Student: The target is a DUF167 domain-containing protein from Candidatus Binatus sp.: MTDPPNRRERAKPNDPSWMRIGVGEIVIDVSAQPRSSRRGVVRAGPQGLVIAVNSAPEKGKANDELIDYLADELRIPRAAIMMIRGATSRKKIIRIITHEPTRIAARLTRISNPE

The starting nanobody, numbered sequentially, is: EVQLVESGGGLVRAGGSLRLSCAASLRRSSGYTYSMGWFRQDPGKEREFVAAINLDIDIASYPDSVKGRFTISKDNARNAVYLQMNNLKPEDTAVYYCAVRVINLTGRPSDEYWGQGTQVTVSS

Modelled complex:
């Protein structure tokens, strides 16, 4: 027994810094690139997944396309994906509700490495 | 800080039942989500996940080794969780730790808080 009781610990670094996995949920950091000729994950970095979308940023179009892309890629309903921060900025925090967090996390990790 | 108080451990014969309790001194905030659960550990080994429940949504998780035998439940008014352990086997013998995982919805790292542990011993 190596862990003292009533101790605060940081989450282990086995997960990417942009992804936090909980019971029934995953929280991810995303940066949007609107007005792109391509659609999809461009790269992953310490500040999140960089995702290109075709839509302009105005009137929430880029946000809608980003959520649609994630829903399609993860094969989950759009209603399971919530943008909890960043509706008016490139840098966004997204919460995904899922009964299968291990599967969703594995899929996110896979798409974070394009090619 | 979060403090956890565990109870309910003890000695029981194989096939028996125990109920573990854990209460958390926890002030919940809208910028975080919270899960509570149980892990167990044999000396010299890594902690093994046993059960967890999300305090904000009604989703629980179990590994195959305890599915159908163990049930986690919550009492949000008391910030408490309970682990009902049925049909206990000698391989369930371990120190059981309550834990709280706090996920920061604004992008900061998550934190985990751990209890002192309670011994469960299942005799043949």

Tutor: Every structure and outcome here is computed, with effects judged by comparing predicted interfaces rather than by measurement.

Student: Binder Ile103, in CDR3, rests against target Arg20 and Val27. Does Ile103→Trp weaken the interaction?

Tutor: Yes, the predicted interaction is far weaker, and no reliable pose emerges. The indole is probably too bulky here.

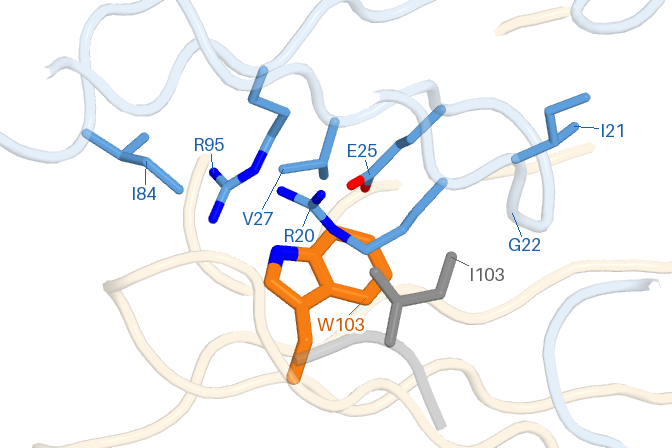
Ile103→Trp near target Arg20 and Val27, with the old side chain gray, the new one orange and target residues blue. In every panel, a dashed line is a polar contact in that particular model; the text follows the consensus of the predictions, so the two can differ.

Student: Ser35, in CDR1, touches target Val23. Which way, if any, would Ser35→Asn move binding?

Tutor: Sharply downward in the prediction, again without a trustworthy pose. There may be little room beside Val23.

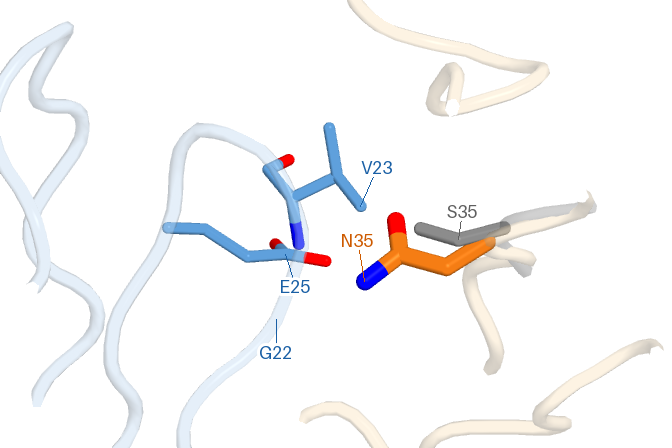
Ser35→Asn, laid onto the parent's pose, near target Gly22, Val23 and Glu25.

Student: Gly107, in CDR3, grazes target Arg20, Asp29 and Ile93. How would you rate Gly107→Ser?

Tutor: Predicted neutral, so the parent stays. Serine only brushes Arg20 and Asp29, suggesting a peripheral position.

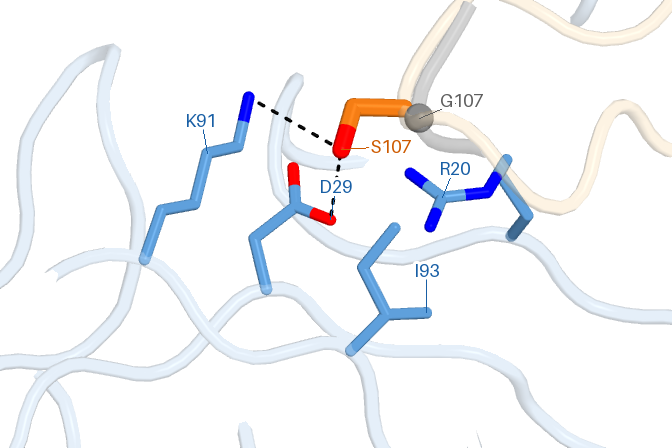
Gly107→Ser near target Arg20, Asp29 and Ile93.

Student: Pro109, in CDR3, just reaches target Arg10. Does Pro109→Leu weaken binding?

Tutor: Yes, in the model. Leucine meets target Ala11, but binder Thr33 and Asn54 lose their hydrogen bonds to target Glu25. Proline's rigidity may hold the loop in shape.

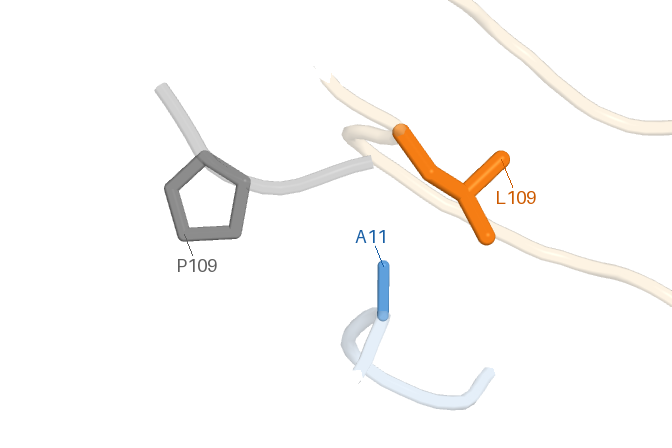
Pro109→Leu near target Ala11, with the parent laid onto the new pose.

Student: Glu112, in CDR3, pairs backbones with target Glu9, bringing two negative charges close. Where does Glu112→Ile take binding?

Tutor: Upward, by prediction, and this becomes the parent. Isoleucine keeps the backbone pairing and lies against Glu9. The pose shifts: binder Thr33 trades target Glu25 for a hydrogen bond to Arg95, and binder Ser35 bonds to the target's Val23 backbone. The gain may owe as much to this repositioning as to removing the charge.

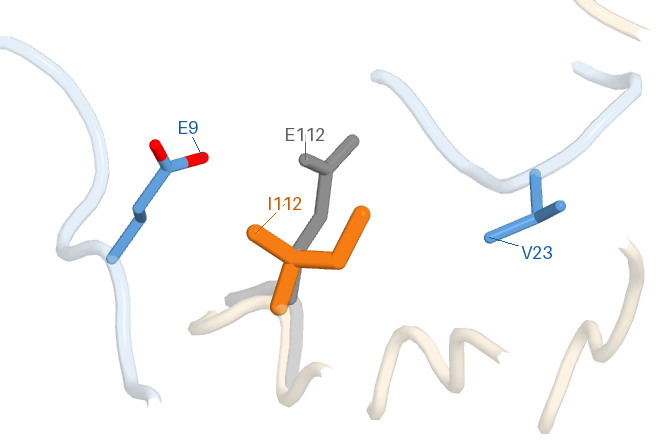
Glu112→Ile near target Glu9 and Val23, with the previous parent laid onto the new pose.

Student: Ser110, in CDR3, lightly touches target Arg10, Ala11 and Arg20. Your rating for Ser110→Ile?

Tutor: Harmful, the model suggests. Isoleucine contacts Ala11 and Arg20 and pairs backbones with Ala11, but the pose moves and binder Thr33 loses target Arg95. The extra bulk seems to displace the binder.

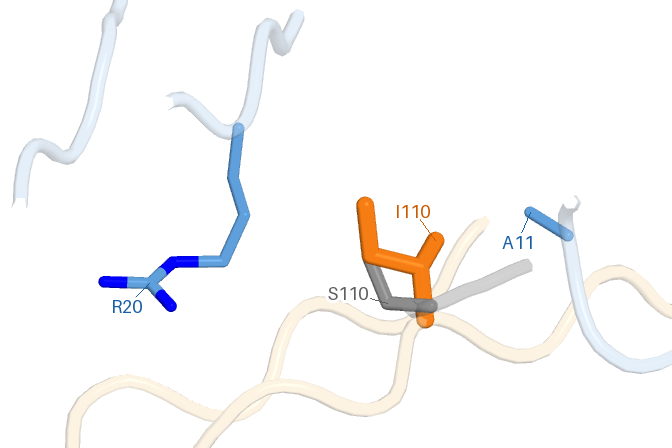
Ser110→Ile near target Ala11 and Arg20.

Student: Leu105, in CDR3, sits against target Arg85 and Ile93, its backbone bonded to Arg20. Does Leu105→Ile weaken the interaction?

Tutor: Yes, it is predicted to. The same contacts remain, so they don't explain the loss.

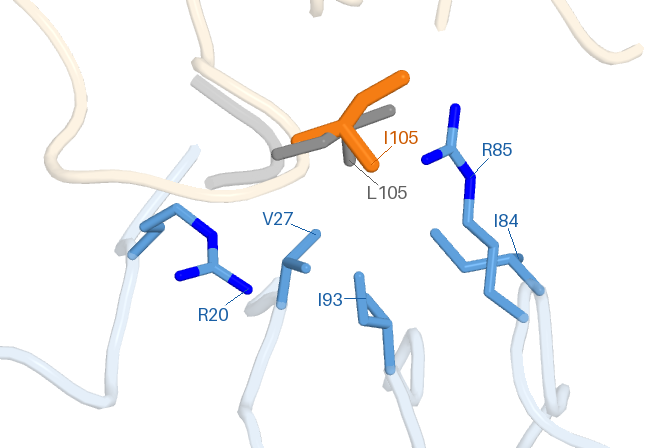
Leu105→Ile near target Arg20, Arg85 and Ile93.

Student: In this parent, Pro109 leans on target Ala11. Which direction for Pro109→Arg?

Tutor: Downward, as computed. Arginine lands against the likewise positive target Arg10, and the pose shifts. Repulsion may contribute, but leucine also fared worse, which points to the loss of proline itself.

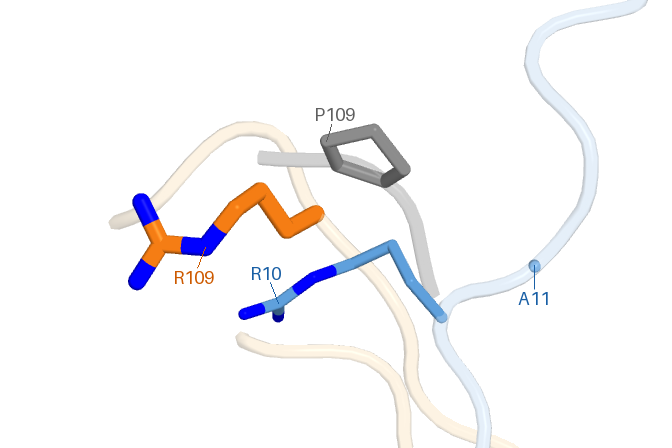
Pro109→Arg near target Arg10 and Ala11.

Student: Ser30, in CDR1, skims target Arg85. How does Ser30→Lys rate?

Tutor: Most likely neutral, by prediction. Lysine finds no lasting partner and probably faces solvent.

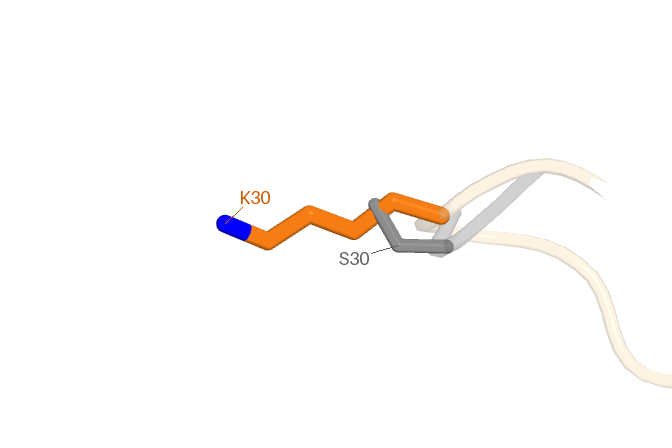
Ser30→Lys, with no target residue close enough to draw.

Student: Asp111, in CDR3, forms salt bridges with target Arg8 and Arg10. Does Asp111→Arg weaken binding?

Tutor: Yes, predicted binding drops. Both bridges vanish, the new arginine lies against Arg8, and the pose changes. This positive stretch evidently prefers an acidic partner.

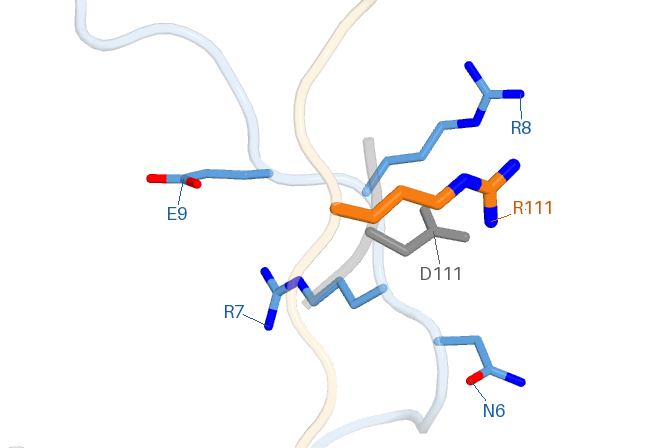
Asp111→Arg near target Arg8 and Glu9, with the parent laid onto the new pose.

Student: Back to Ser110 and its faint contact with target Arg10, Ala11 and Arg20. Which way does Ser110→Val move binding?

Tutor: Downward in the model. Like isoleucine, valine engages Ala11 and Arg20 while the pose shifts and binder Thr33 loses target Arg95. Branched hydrophobic side chains appear to fit poorly here.

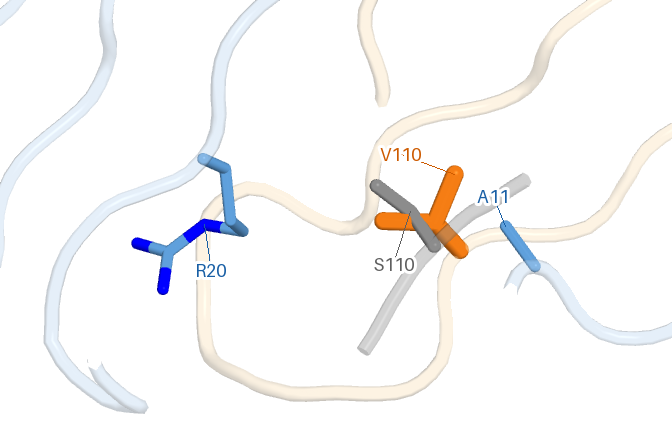
Ser110→Val near target Ala11 and Arg20.

Student: Gly31, in CDR1, is at the edge of contact with target Arg85. Rate Gly31→Asp.

Tutor: Predicted harmful, although aspartate forms a salt bridge with Arg85. An exposed bridge often earns little, and the loop may need glycine's flexibility.

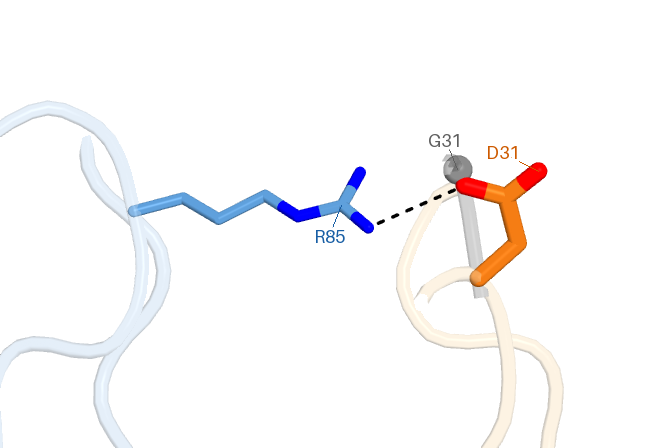
Gly31→Asp near target Arg85.

Student: Ile103 currently touches target Arg20, Glu25 and Val27. Does Ile103→Leu weaken the interaction?

Tutor: Yes, according to the prediction. Leucine exchanges Val27 for target Gly22, and binder Leu105 loses its backbone bond to Arg20. Shape seems to matter here, beyond being hydrophobic.

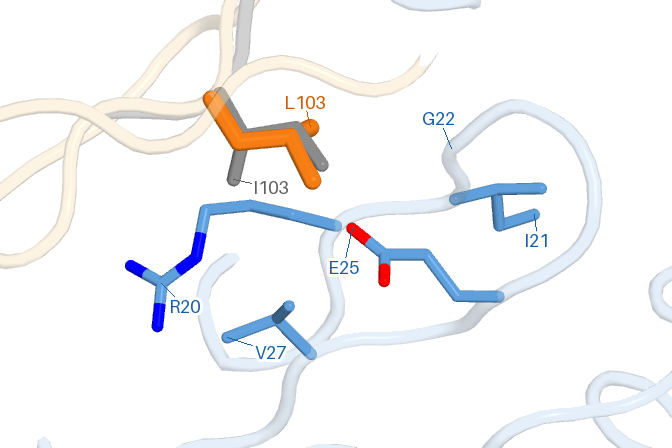
Ile103→Leu near target Arg20, Gly22, Glu25 and Val27.

Student: Arg101, in CDR3, lies on target Ile21 and Gly22 and hydrogen-bonds to the Ile21 backbone. Where does Arg101→Ser take binding?

Tutor: Far upward in the prediction, making this the new parent. Serine nestles against target Gly22 and Val23 and bonds to the Val23 backbone. Binder Ile112 now reaches Gly22, and binder Ser110 settles on target Arg20. Removing the long side chain probably lets CDR3 close in on this target loop.

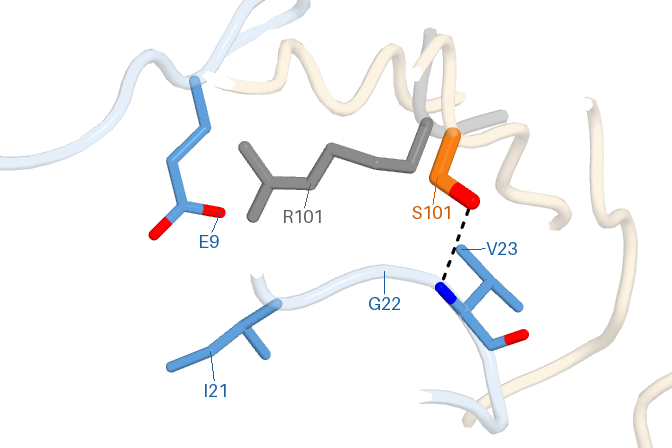
Arg101→Ser near target Ile21, Gly22 and Val23.

Student: With Ser101 tucked against target Gly22 and Val23, how would you rate Ser101→Thr?

Tutor: Harmful, as modelled. The hydrogen bond survives, but the packing against Val23 goes, and binder Ile112 leaves Gly22. Even one added methyl may be too much.

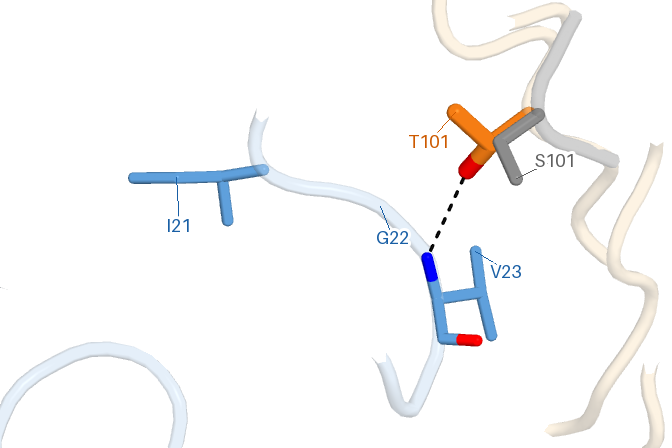
Ser101→Thr near target Gly22 and Val23.

Student: Leu105 now contacts target Ile84, Arg85 and Ile93. Does Leu105→Ile weaken this parent's binding?

Tutor: No, the predicted interaction is essentially unaffected, so leucine stays. Isoleucine keeps Ile84 and Ile93, drops Arg85 and adds a backbone bond to target Arg20. The same replacement cost something at an earlier step, so its effect apparently depends on the surroundings.

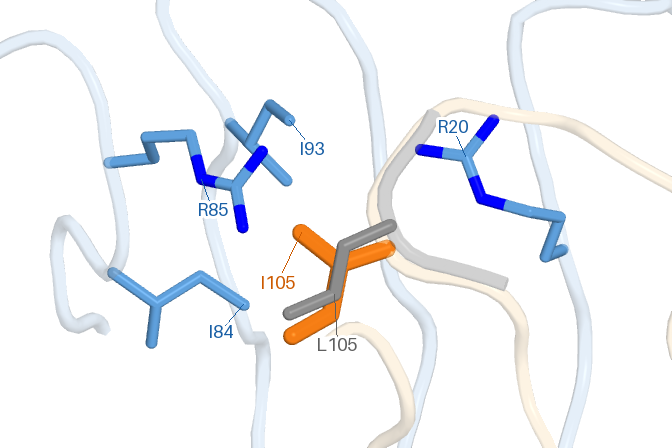
Leu105→Ile near target Arg20, Ile84, Arg85 and Ile93.

Student: Ile112 pairs backbones with target Glu9 and touches Gly22. Which direction for Ile112→Leu?

Tutor: None; predicted binding stays put. The Gly22 contact goes but the backbone pairing holds, and that is probably the more important part.

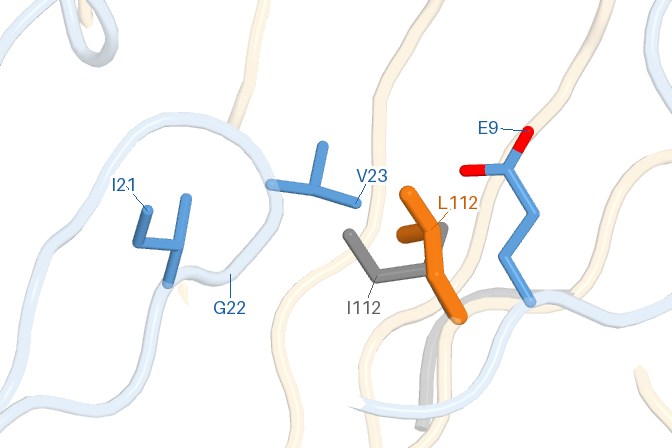
Ile112→Leu near target Glu9 and Gly22.

Student: Ile103 rests on target Arg20 and Val27 in this parent too. How does Ile103→Trp rate now?

Tutor: Predicted harmful. This time tryptophan has a pose, spreading across target Arg20 to Gly22 and Glu25 to Val27, but binder Asn104 loses its backbone bond to Arg20. The broader contact likely comes at the expense of the loop's fit.

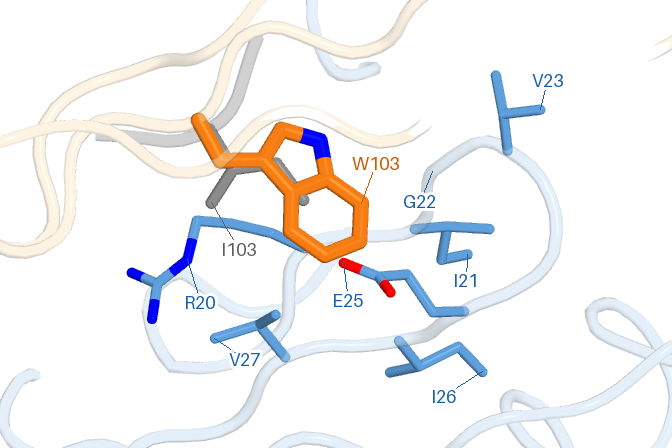
Ile103→Trp near target Arg20, Gly22, Glu25 and Val27.

Student: Ile112 still has its backbone pairing with target Glu9 and its contact with Gly22. Does Ile112→Asp weaken binding?

Tutor: No, the prediction hardly changes, and the parent stays. Aspartate keeps the pairing while placing a negative charge near Glu9. This parent seems tolerant here, which cautions against crediting the earlier gain to charge alone.

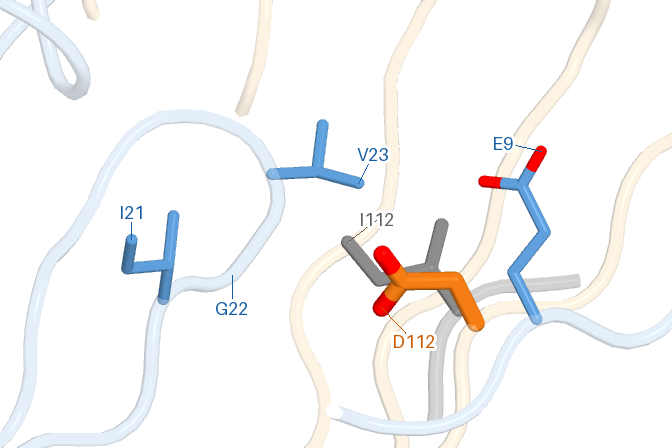
Ile112→Asp near target Glu9 and Gly22.

Student: Which design comes out best overall?

Tutor: The one carrying Arg101→Ser/Glu112→Ile, with a confidently modelled interface and far better predicted binding than the start: EVQLVESGGGLVRAGGSLRLSCAASLRRSSGYTYSMGWFRQDPGKEREFVAAINLDIDIASYPDSVKGRFTISKDNARNAVYLQMNNLKPEDTAVYYCAVSVINLTGRPSDIYWGQGTQVTVSS

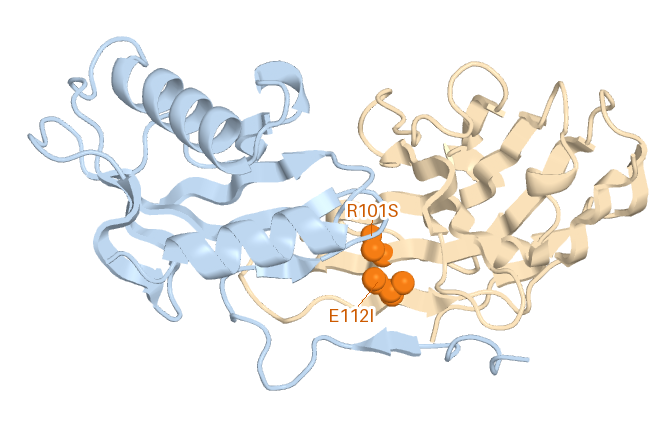
The final complex, with the target pale blue, the binder pale orange and the side chains that differ from the start as orange spheres.

Student: What does this target want from a binder?

Tutor: The predictions favor a close fit around the target's Gly22–Val23 loop, with small serines at binder positions 35 and 101 bonding to the Val23 backbone. Beside them, they favor Ile103 against target Arg20 and Val27, and an aliphatic residue, preferably leucine, at binder 105 against target Ile84 and Ile93.

Binder Ser110, position 112 and framework Trp114 pair backbones with the target's stretch from Arg7 to Ala11, while acidic binder Asp111 meets target Arg8 and Arg10. Isoleucine at 112 improves on the original glutamate, though leucine and aspartate do about as well once Ser101 is present.

The predictions argue against larger side chains at binder 35, 101 and 110, leucine or tryptophan at 103, a positive charge at 111, aspartate at 31, and giving up Pro109. An added contact is worth little if it unsettles the rest of the fit.